# Supplementary Note: Sequence Changes in an Antibody Fv Against a Bacteroidota C-terminal Sorting Domain-Containing Protein

The target was a secretion system C-terminal sorting domain-containing protein from unclassified Bacteroidota, and the binder was an antibody Fv with residues numbered sequentially along VH and VL.

Target sequence: MIVHPNPASSMLFVKLPGGLNALEIRITDIMGKHIQTISPQAAFSELSFPIQLENGLYFIEALNKTSILARQKIMIVK

Starting design: VH: EVKLVESGGGLVQPGGSLSLSCAASGFILGDTTLTWVRQPPGKALEWLALISTEYYEDTTEYSASVKGRFTISRDNSQSILYLQMNALRAEDSATYYCTRILQGFAGTDYWGQGTTLTVSS VL: DIQMTQSPASLSVSVGETVTITCRATKNIGNDLAWYQQKQGRSPQLLVYAASILADGVPSRFSGSGSGTQFSLRINSLQSEDFGNYYCQHGKKVPATFGGGTKLEIK

A model of the two together, with the target as the first chain:
């Protein structure tokens, strides 16, 4: 999984490897606190969405029904 | 039974260094977020540093008062949390606590007994 | 950073009275607030988390309330073992700062 830009400010773009279908994209802080959740309507190879996050470190997680498919640390700098 | 036991406090001159240890038992250290908190004599609690779970890549954060001078780390196989303190100042004199964060927010459900650092010339 | 302002700084009351301690955040922290009790010579102990949920083993005479930027800890029917220092802490973001504390003294 590729999440860009990194650092990010107002938008994120999430690219999944072929054959992976995420039901949910989750943003957490470094303590695991859920900050934002995106539930795409259909399978995607790349998804974009707006963010309104404080400066700092976060994790982007791609999930199916019960499993974490991928995870990436990102930095928010506004 | 969850236990946290700090050690390594003592008397240090200004500009000196000291390493604190926190022995943890009754839980898997790498599955928890841990912090260091200090309290100068007769004063309020001050949050210092955090290390996240192994799942979140042992990510560290520091208060502005100690960033660049203090380093939080841990050895998950030995269940020991560390605080390396460099460039010590008189205002670093305090009792130091290691703490475990309660899941779901930054509140702490377990505290060690504390270890005392005195920085004096 | 989010600052926590705690009041009063100290309070002297009699056993059996009701006490309210307040904590104010400089930014909205939702319910990400904890309260601690620290008896003299001891480590702090968690009383309340998520602004209003009592930690295990805490007597029901303690209660927390509030959300957003204003929070309160209430102690009904004060007991002699309740004297000491009380601290609030937010968990909204790093650094997770503490309030300045409230010293509760029994008359």
């Amino acid at each position: 999984m590729i999440v860009h830009p990194n650092p990010a400010s107002s938008m994120l773009f999430v690219k999944l490897p072929g054959g992976l279908n995420a039901l949910e994209i989750r943003i957490t802080d470094i303590m695991g606190k859920h900050i934002q959740t995106i539930s795409p309507q259909a399978a995607f190879s790349e998804l974009s969405f707006p963010i309104q996050l404080e400066n700092g470190l976060y994790f982007i997680e791609a999930l199916n029904k019960t499993s974490i498919l991928a995870r990436q640390k990102i930095m928010i700098v506004k | 039974e969850v236990k946290l036991v700090e050690s390594g406090g003592g008397l240090v001159q200004p500009g000196g260094s000291l390493s604190l240890s926190c022995a943890a038992s009754g839980f898997i250290l790498g599955d928890t977020t841990l912090t260091w908190v200090r309290q100068p004599p007769g004063k309020a609690l001050e949050w210092l540093a955090l290390i996240s779970t192994e799942y979140y890549e042992d990510t560290t954060e520091y208060s502005a008062s100690v960033k660049g001078r203090f380093t939080i780390s841990r050895d998950n196989s030995q269940s020991i949390l560390y605080l390396q303190m460099n460039a010590l100042r008189a205002e670093d004199s305090a009792t130091y606590y290691c703490t475990r964060i309660l899941q779901g927010f930054a509140g702490t459900d377990y505290w060690g007994q504390g270890t005392t650092l005195t920085v004096s010339s | 950073d989010i600052q926590m302002t705690q009041s009063p700084a100290s309070l002297s009351v009699s056993v059996g009275e009701t006490v309210t301690i307040t904590c104010r955040a400089t930014k909205n922290i939702g319910n990400d607030l904890a309260w601690y009790q620290q008896k003299q010579g001891r480590s702090p102990q968690l009383l309340v988390y998520a602004a209003s949920i009592l930690a295990d083993g805490v007597p029901s005479r303690f209660s927390g309330s509030g959300s957003g930027t204003q929070f309160s800890l209430r102690i009904n029917s004060l007991q002699s073992e309740d004297f000491g220092n009380y601290y609030c802490q937010h968990g909204k973001k790093v650094p997770a700062t503490f309030g300045g504390g409230t010293k509760l003294e029994i008359k």

All structures and outcomes below are a prediction model's reading of the interface; none was measured in a laboratory.

## 1. VH L50F, Y55V and Y56M

This variant made three changes in CDR-H2 of VH, the starting design being the incumbent, and it underperformed by a wide margin in silico. In the incumbent, Leu50 packed on target Ile30 and Met31, Tyr55 hydrogen-bonded to target Glu61 and Arg71, and Tyr56 lay against Gly32, Phe59 and Arg71 while hydrogen-bonding to Glu61. The variant had no reliably predicted placement, so its new contacts are unknown. One possible factor is that methionine could not replace the hydrogen bond of Tyr56.

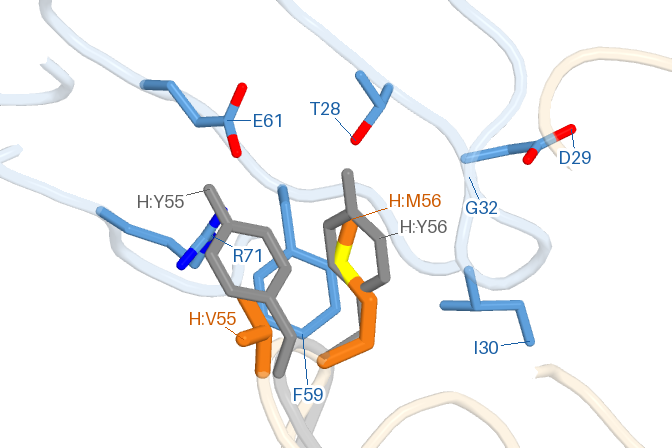
Close-up of VH Y55V and Y56M, with old side chains in gray, new ones in orange and target residues, including Glu61, Phe59 and Arg71, in blue. Here and below, any dashes link polar atoms that lie close in one sampled model; a bond that most other predictions lack is treated as absent in the text.

## 2. VH Y56I and T59I

With two CDR-H2 changes to isoleucine, this variant fell far short of the incumbent in silico. Tyr56 had its packing and its hydrogen bond to target Glu61; Thr59 packed on Ile30 and hydrogen-bonded to Lys73. The model again settled on no dependable pose. Isoleucine's side chain cannot hydrogen-bond, so both polar links were probably forfeited, though the two changes were not separated.

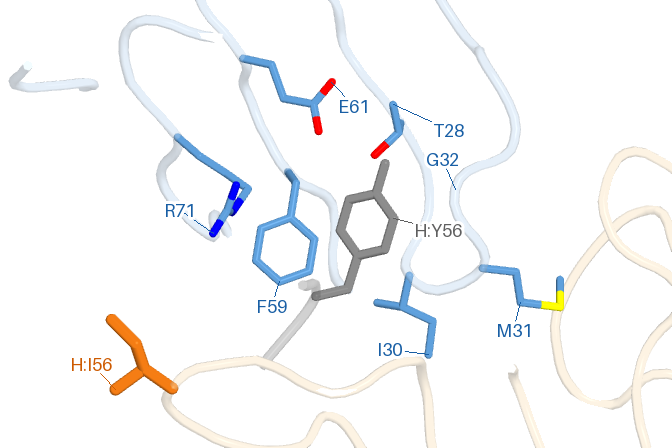
VH Y56I laid onto the earlier design's pose, near target Gly32, Phe59, Glu61 and Arg71.

## 3. VH G104R and VL A96L

This variant paired a change in CDR-H3 with one in CDR-L3, and it outperformed the incumbent in silico. Neither original residue had a steady target contact. Leu96 now packed on target Met31, whereas Arg104 only grazed Lys33. Nearby in VL, the backbone of Lys92 gained a hydrogen bond to target Lys33, and Lys93 packed on Glu54. The larger hydrophobic side chain beside Met31 may have helped, but the pair was tested together. Both changes were carried forward.

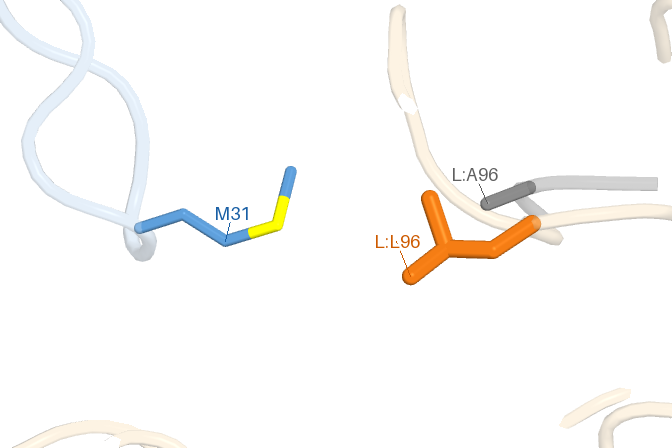
Close-up of VL A96L beside target Met31.

## 4. VH Y55A and VL V94L

One change trimmed CDR-H2 and the other enlarged a CDR-L3 side chain; together they outperformed the incumbent in silico. Ala55 gave up the tyrosine side chain's contacts with target Glu61 and Arg71 but kept the backbone hydrogen bond to Arg71. Val94 had made no steady contact, while Leu94 packed on Ile30 and Met31. VH Thr59 also gained packing on Lys73. Added hydrophobic contact from Leu94 may have outweighed what Tyr55 lost. Both changes joined the incumbent.

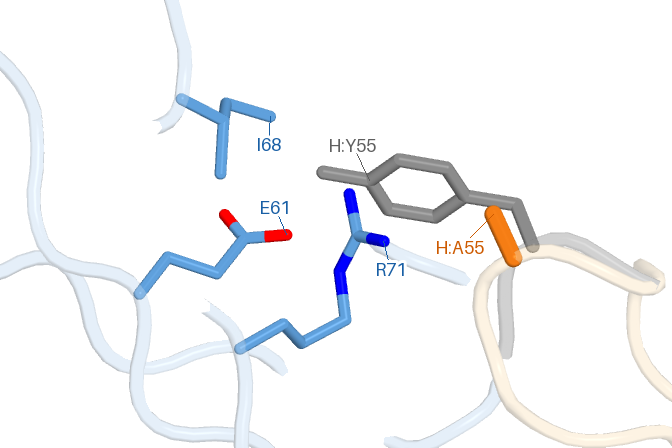
Close-up of VH Y55A near target Glu61, Ile68 and Arg71.

## 5. VH S52G and T59A, VL K93W

Two CDR-H2 changes and one in CDR-L3 made up this variant, which underperformed heavily in silico. Gly52 touched target Ile30 as lightly as Ser52 had. Ala59 still packed on Ile30 and newly on Phe59, but lost its packing on and hydrogen bond to Lys73, as expected without a hydroxyl. Trp93 packed on Glu54 in place of the salt bridge from Lys93, while VL Lys27 formed a salt bridge there instead. VH Glu61 no longer packed on Ile30. The incumbent stayed.

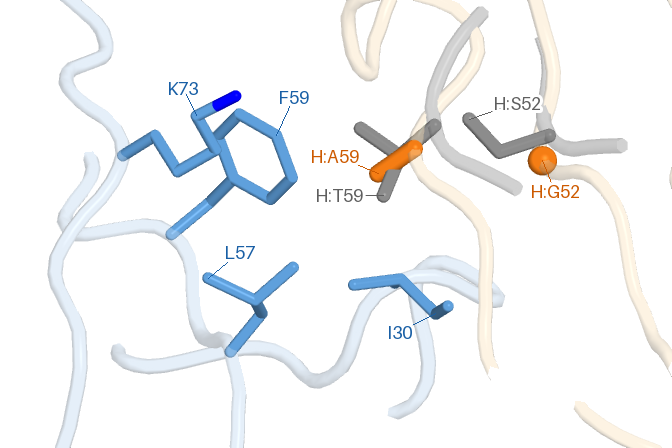
Close-up of VH S52G and T59A near target Ile30, Leu57, Phe59 and Lys73.

## 6. VH Y56N and VL K92W

Changing CDR-H2 and CDR-L3 once each, this variant also trailed the incumbent by a large margin in silico. Asn56 kept packing on target Phe59 and hydrogen-bonded to Arg71, but lost the hydrogen bond to Glu61 and the packing on Gly32 and Arg71. Asparagine is smaller and has no aromatic ring, which may explain the thinner contact. The backbone of Trp92 hydrogen-bonded to Lys33, where Lys92 had made only slight contact. VH Thr59 lost its packing on Lys73.

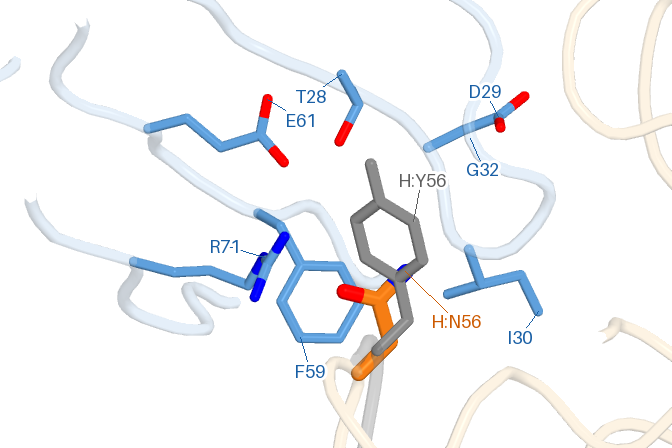
Close-up of VH Y56N near target Gly32, Phe59, Glu61 and Arg71.

## 7. VH Y56F and VL K92N

The same two positions were changed here, to phenylalanine and asparagine, and the variant plainly underperformed in silico. Phe56 preserved the packing on target Gly32, Phe59 and Arg71; what disappeared was the hydrogen bond to Glu61. The backbone of Asn92 gained a hydrogen bond to Lys33. The missing tyrosine hydroxyl is therefore a likely cause, although K92N was not tested separately.

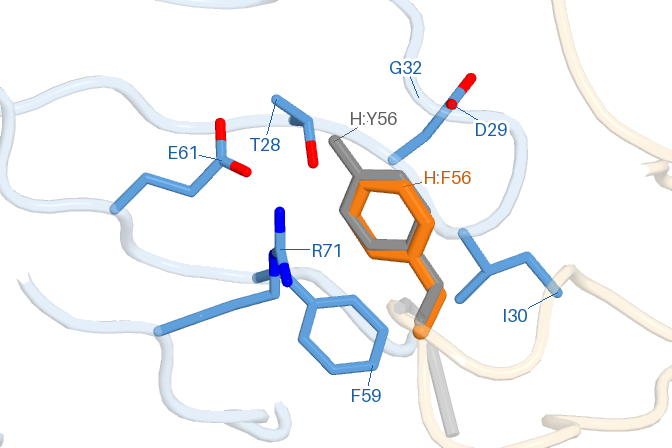
Close-up of VH Y56F near target Gly32, Phe59, Glu61 and Arg71.

## 8. VH S52N and VL L94I

Though modest in size, these changes in CDR-H2 and CDR-L3 left the variant far behind the incumbent in silico. Ser52 had made only slight contact with target Ile30, while Leu94 had packed on Ile30 and Met31. No trustworthy pose emerged for the variant, and the earlier contacts alone do not explain so large a drop.

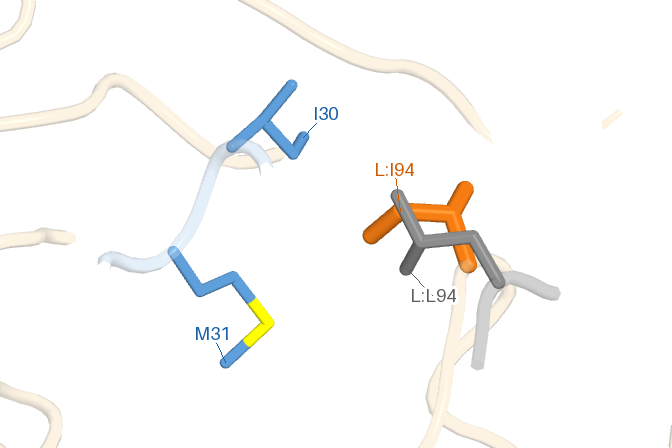
Close-up of VL L94I near target Ile30 and Met31.

## 9. VH E57R and D109L

This variant reversed a charge in CDR-H2 and removed one in CDR-H3, and it underperformed severely in silico. Glu57 had packed on target Phe59 and Lys73 and formed a salt bridge with Lys73; Asp109 had no steady contact. The variant's placement was too uncertain to read. Arginine at position 57 would be expected to repel Lys73, a plausible reason, but any share due to D109L is unknown.

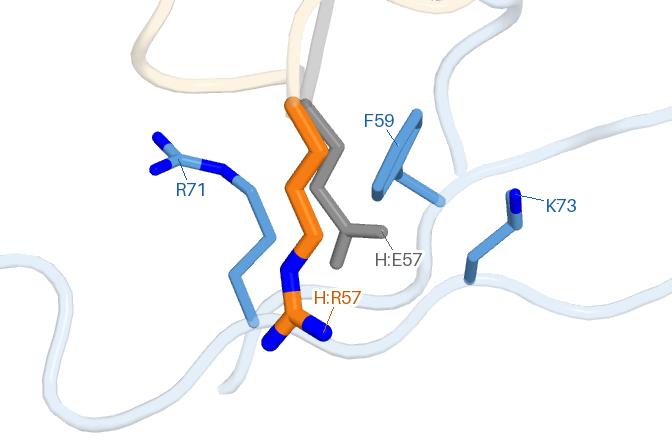
Close-up of VH E57R near target Phe59, Arg71 and Lys73.

## 10. VH Y56N, VL G91L and L94W

Asparagine returned to position 56, now with two larger residues in CDR-L3, and the variant was far weaker than the incumbent in silico. The residues replaced were Tyr56, with its packing and Glu61 hydrogen bond; Gly91, whose backbone hydrogen-bonded to target Lys33; and Leu94, which packed on Ile30 and Met31. The model gave no firm placement. All three had been in contact with the target, so the loss cannot be assigned to one.

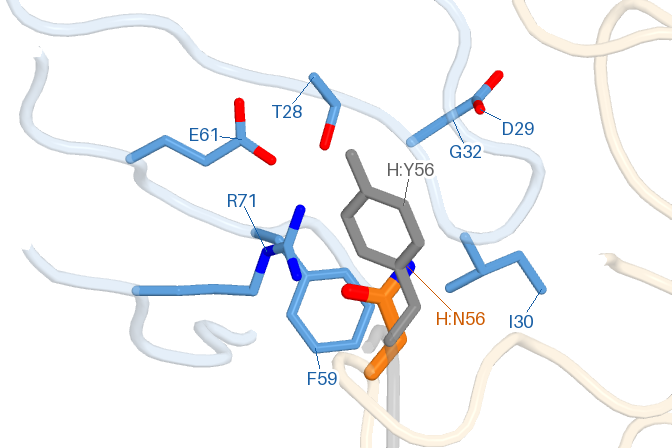
Close-up of VH Y56N, as modelled in this variant, near target Asp29, Phe59 and Glu61.

## 11. VH Y56W and VL D32H

A larger aromatic residue in CDR-H2 and a histidine in CDR-L1 produced a variant that underperformed by a wide margin in silico. Trp56 packed on target Phe59 and Lys73, but lost Gly32, Arg71 and the hydrogen bond to Glu61. His32 packed on Lys33 where Asp32 had formed a salt bridge, and histidine lacks aspartate's negative charge, a likely contributor. VH Glu57 also lost its packing on Phe59.

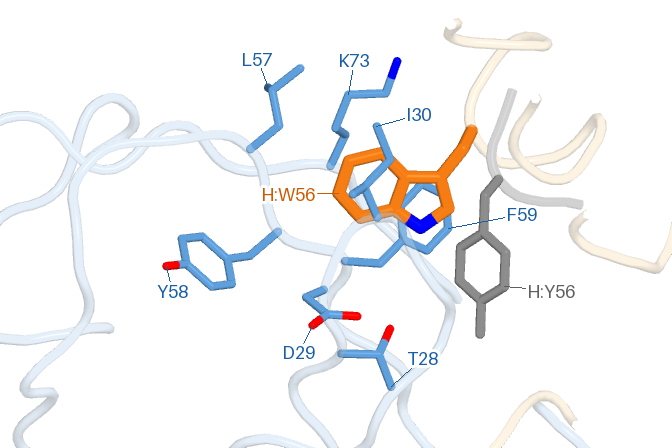
Close-up of VH Y56W near target Asp29, Leu57, Phe59 and Lys73.

## 12. VH L50P and A55I

Both changes fell in CDR-H2, and the variant clearly underperformed the incumbent in silico. Pro50 made only slight contact with target Ile30 and lost the packing on Met31, though VH Thr33 now packed there. Ile55 packed on Arg71 but gave up the backbone hydrogen bond, and VH Thr59 lost its packing on Lys73. Trading a hydrogen bond for hydrophobic contact with a charged arginine was probably a poor exchange.

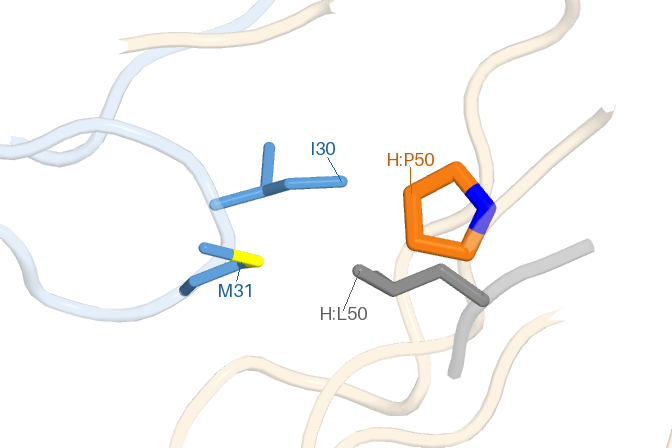
Close-up of VH L50P near target Ile30 and Met31.

## 13. VH Y56K and T59M

Again two CDR-H2 residues changed, and the variant fell well below the incumbent in silico. Lys56 hydrogen-bonded to target Thr28 and the backbone of Asp29 and kept Phe59, but lost Gly32, Glu61 and Arg71. Met59 packed on Ile30 and Leu57, yet lost both contacts with Lys73; its side chain is a poor substitute for a hydroxyl. VH Thr33 gained contacts with Met31, and VL Asp32 packed on Lys33. Against that, VH Glu57 lost Phe59, while VH Glu61 and VL Leu94 lost Ile30.

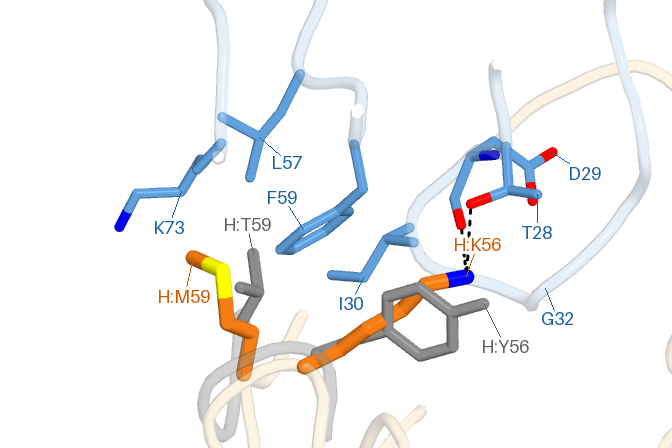
Close-up of VH Y56K and T59M near target Thr28, Asp29, Leu57, Phe59 and Lys73.

## 14. VL D32E and K93A

With changes in CDR-L1 and CDR-L3, this variant performed about the same as the incumbent in silico, and the incumbent was retained. Glu32 kept the salt bridge with target Lys33 and also packed on it, consistent with the preserved negative charge. Ala93 lost the salt bridge with Glu54 and made only slight contact with Lys33. Either that salt bridge mattered little or the gain at position 32 offset it.

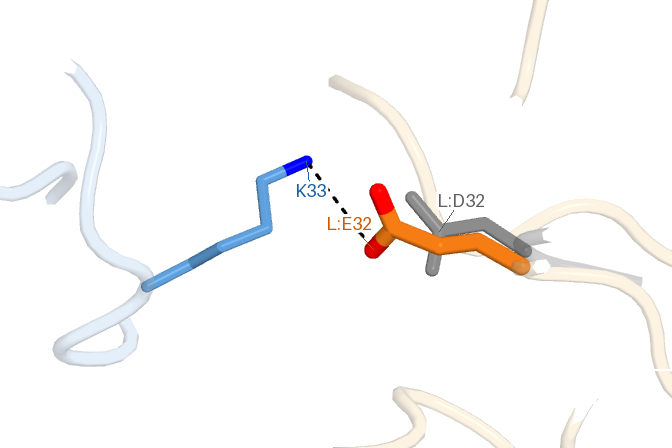
Close-up of VL D32E beside target Lys33.

## 15. VH Y56K and VL L96P

This variant put lysine at position 56 once more, now with proline in CDR-L3, and it underperformed greatly in silico. Tyr56 had its usual contacts, and Leu96 had packed on target Met31. No pose could be relied on. A positive charge introduced near Arg71 may have been unfavorable, but the role of L96P remains open.

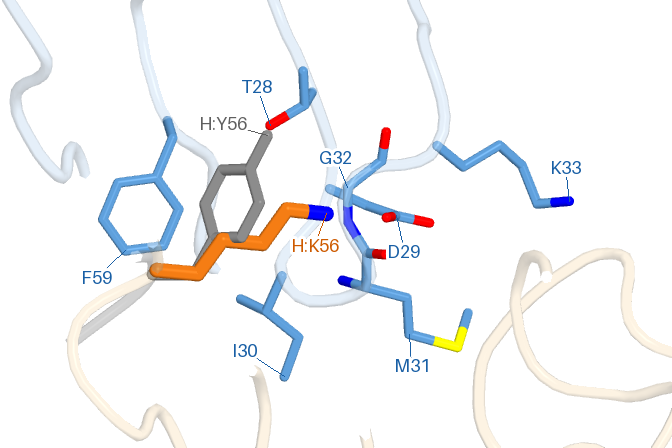
VH Y56K laid onto the earlier design's pose, near target Thr28, Asp29, Gly32 and Phe59.

## 16. VH L50M, A55D and Y56W

Three CDR-H2 changes together gave a variant that lagged far behind the incumbent in silico. Met50 touched target Ile30 and Met31 only lightly. Asp55 formed a salt bridge with Arg71 and packed on Phe59, losing the backbone hydrogen bond. Trp56 spread over residues from Asp29 to Lys73 and hydrogen-bonded to the backbone of Asp29, but lost Gly32, Glu61 and Arg71. VH Thr33 and VL Asp32 gained contacts; VH Glu57 lost Phe59, and Thr59 lost Lys73. With gains and losses so mixed, the contacts do not fully explain the result.

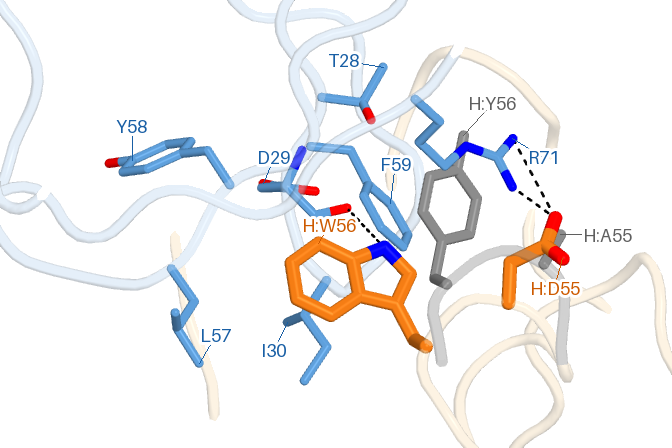
Close-up of VH A55D and Y56W near target Asp29, Leu57, Tyr58, Phe59 and Arg71.

## 17. VH Y56R and E57D

Neighboring CDR-H2 residues were changed here, and the variant underperformed plainly in silico. Arg56 formed a salt bridge with target Glu61, hydrogen-bonded to Thr28 and packed on Ile30, Gly32 and Phe59, but sat close to the like-charged Arg71. Asp57 only brushed Phe59 and Lys73, losing the salt bridge, probably because aspartate is shorter than glutamate. VH Thr59 also lost its packing on Lys73.

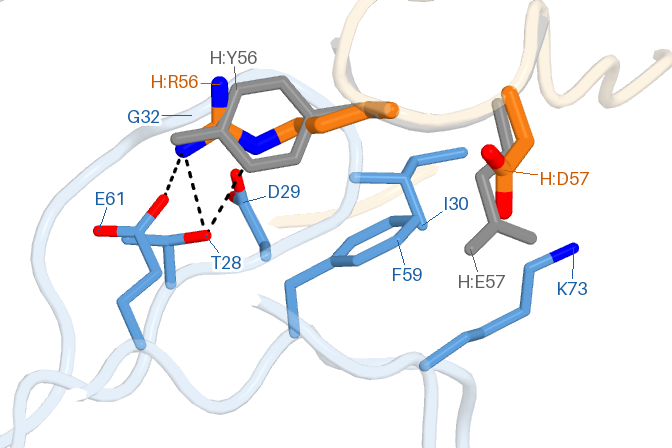
Close-up of VH Y56R and E57D near target Thr28, Phe59, Glu61 and Lys73.

## 18. VH S52A, F105I and G107A

One CDR-H2 change and two in CDR-H3 formed this variant, which outperformed the incumbent in silico. Ala52 packed on target Ile30, which Ser52 had barely reached, perhaps because alanine is less polar. Positions 105 and 107 had no steady contact before or after. The unchanged VH Tyr56 gained a hydrogen bond to Thr28 and packing on Thr28 and Ile30, while Thr59 lost its packing on Lys73. The three changes were adopted together, their separate effects unknown.

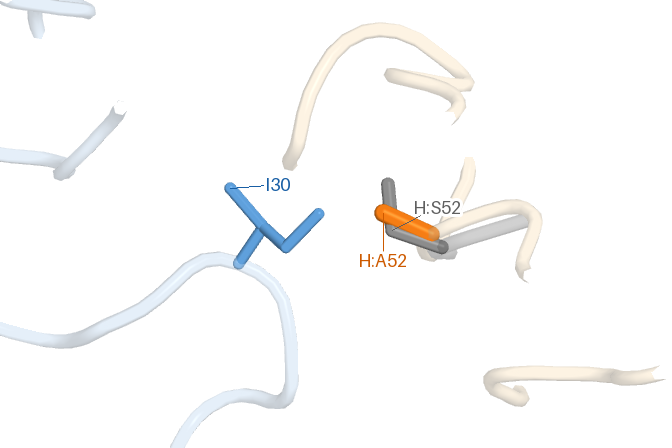
Close-up of VH S52A beside target Ile30.

## Overall best design

The variant from section 18 was the overall best, and it far outperformed the starting design in silico. It carried S52A, Y55A, G104R, F105I and G107A in VH, and V94L and A96L in VL. In its confidently predicted interface, VH Arg104 also packed on target Gly32 and His34 and hydrogen-bonded to His34, despite lying near the like-charged Arg26.

Best design: VH: EVKLVESGGGLVQPGGSLSLSCAASGFILGDTTLTWVRQPPGKALEWLALIATEAYEDTTEYSASVKGRFTISRDNSQSILYLQMNALRAEDSATYYCTRILQRIAATDYWGQGTTLTVSS VL: DIQMTQSPASLSVSVGETVTITCRATKNIGNDLAWYQQKQGRSPQLLVYAASILADGVPSRFSGSGSGTQFSLRINSLQSEDFGNYYCQHGKKLPLTFGGGTKLEIK

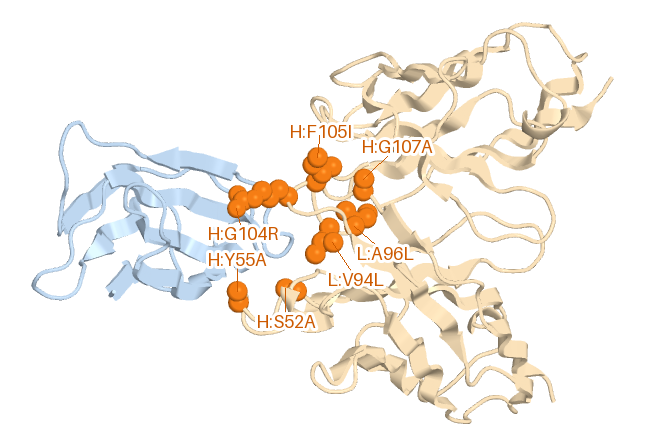
The whole complex, with the target in pale blue, the binder in pale orange and the side chains that differ from the start as orange spheres.

## What this target wants from a binder

The predictions favor tyrosine at VH 56, which combines aromatic packing on target Phe59 with a hydrogen bond to Glu61. Every replacement lost ground, always alongside other changes; phenylalanine, which kept the packing, makes the clearest case for the hydroxyl.

Around it, they favor glutamate at VH 57 to pair with Lys73, and threonine at VH 59 to hydrogen-bond to the same lysine. Arginine or the shorter aspartate at 57, and nonpolar residues at 59, are best avoided. At VH 55, small alanine with its backbone hydrogen bond to Arg71 appeared in a successful variant, whereas valine, isoleucine and aspartate did not.

Target Ile30 and Met31 call for hydrophobic side chains: leucine at VH 50, VL 94 and VL 96, and alanine at VH 52. Substitutes for these leucines fared worse, as did glycine and asparagine at VH 52, though never tested alone. VL 32 should stay acidic to face Lys33, with glutamate seemingly as acceptable as aspartate. VL 93 looks more tolerant, since alanine there accompanied no clear loss.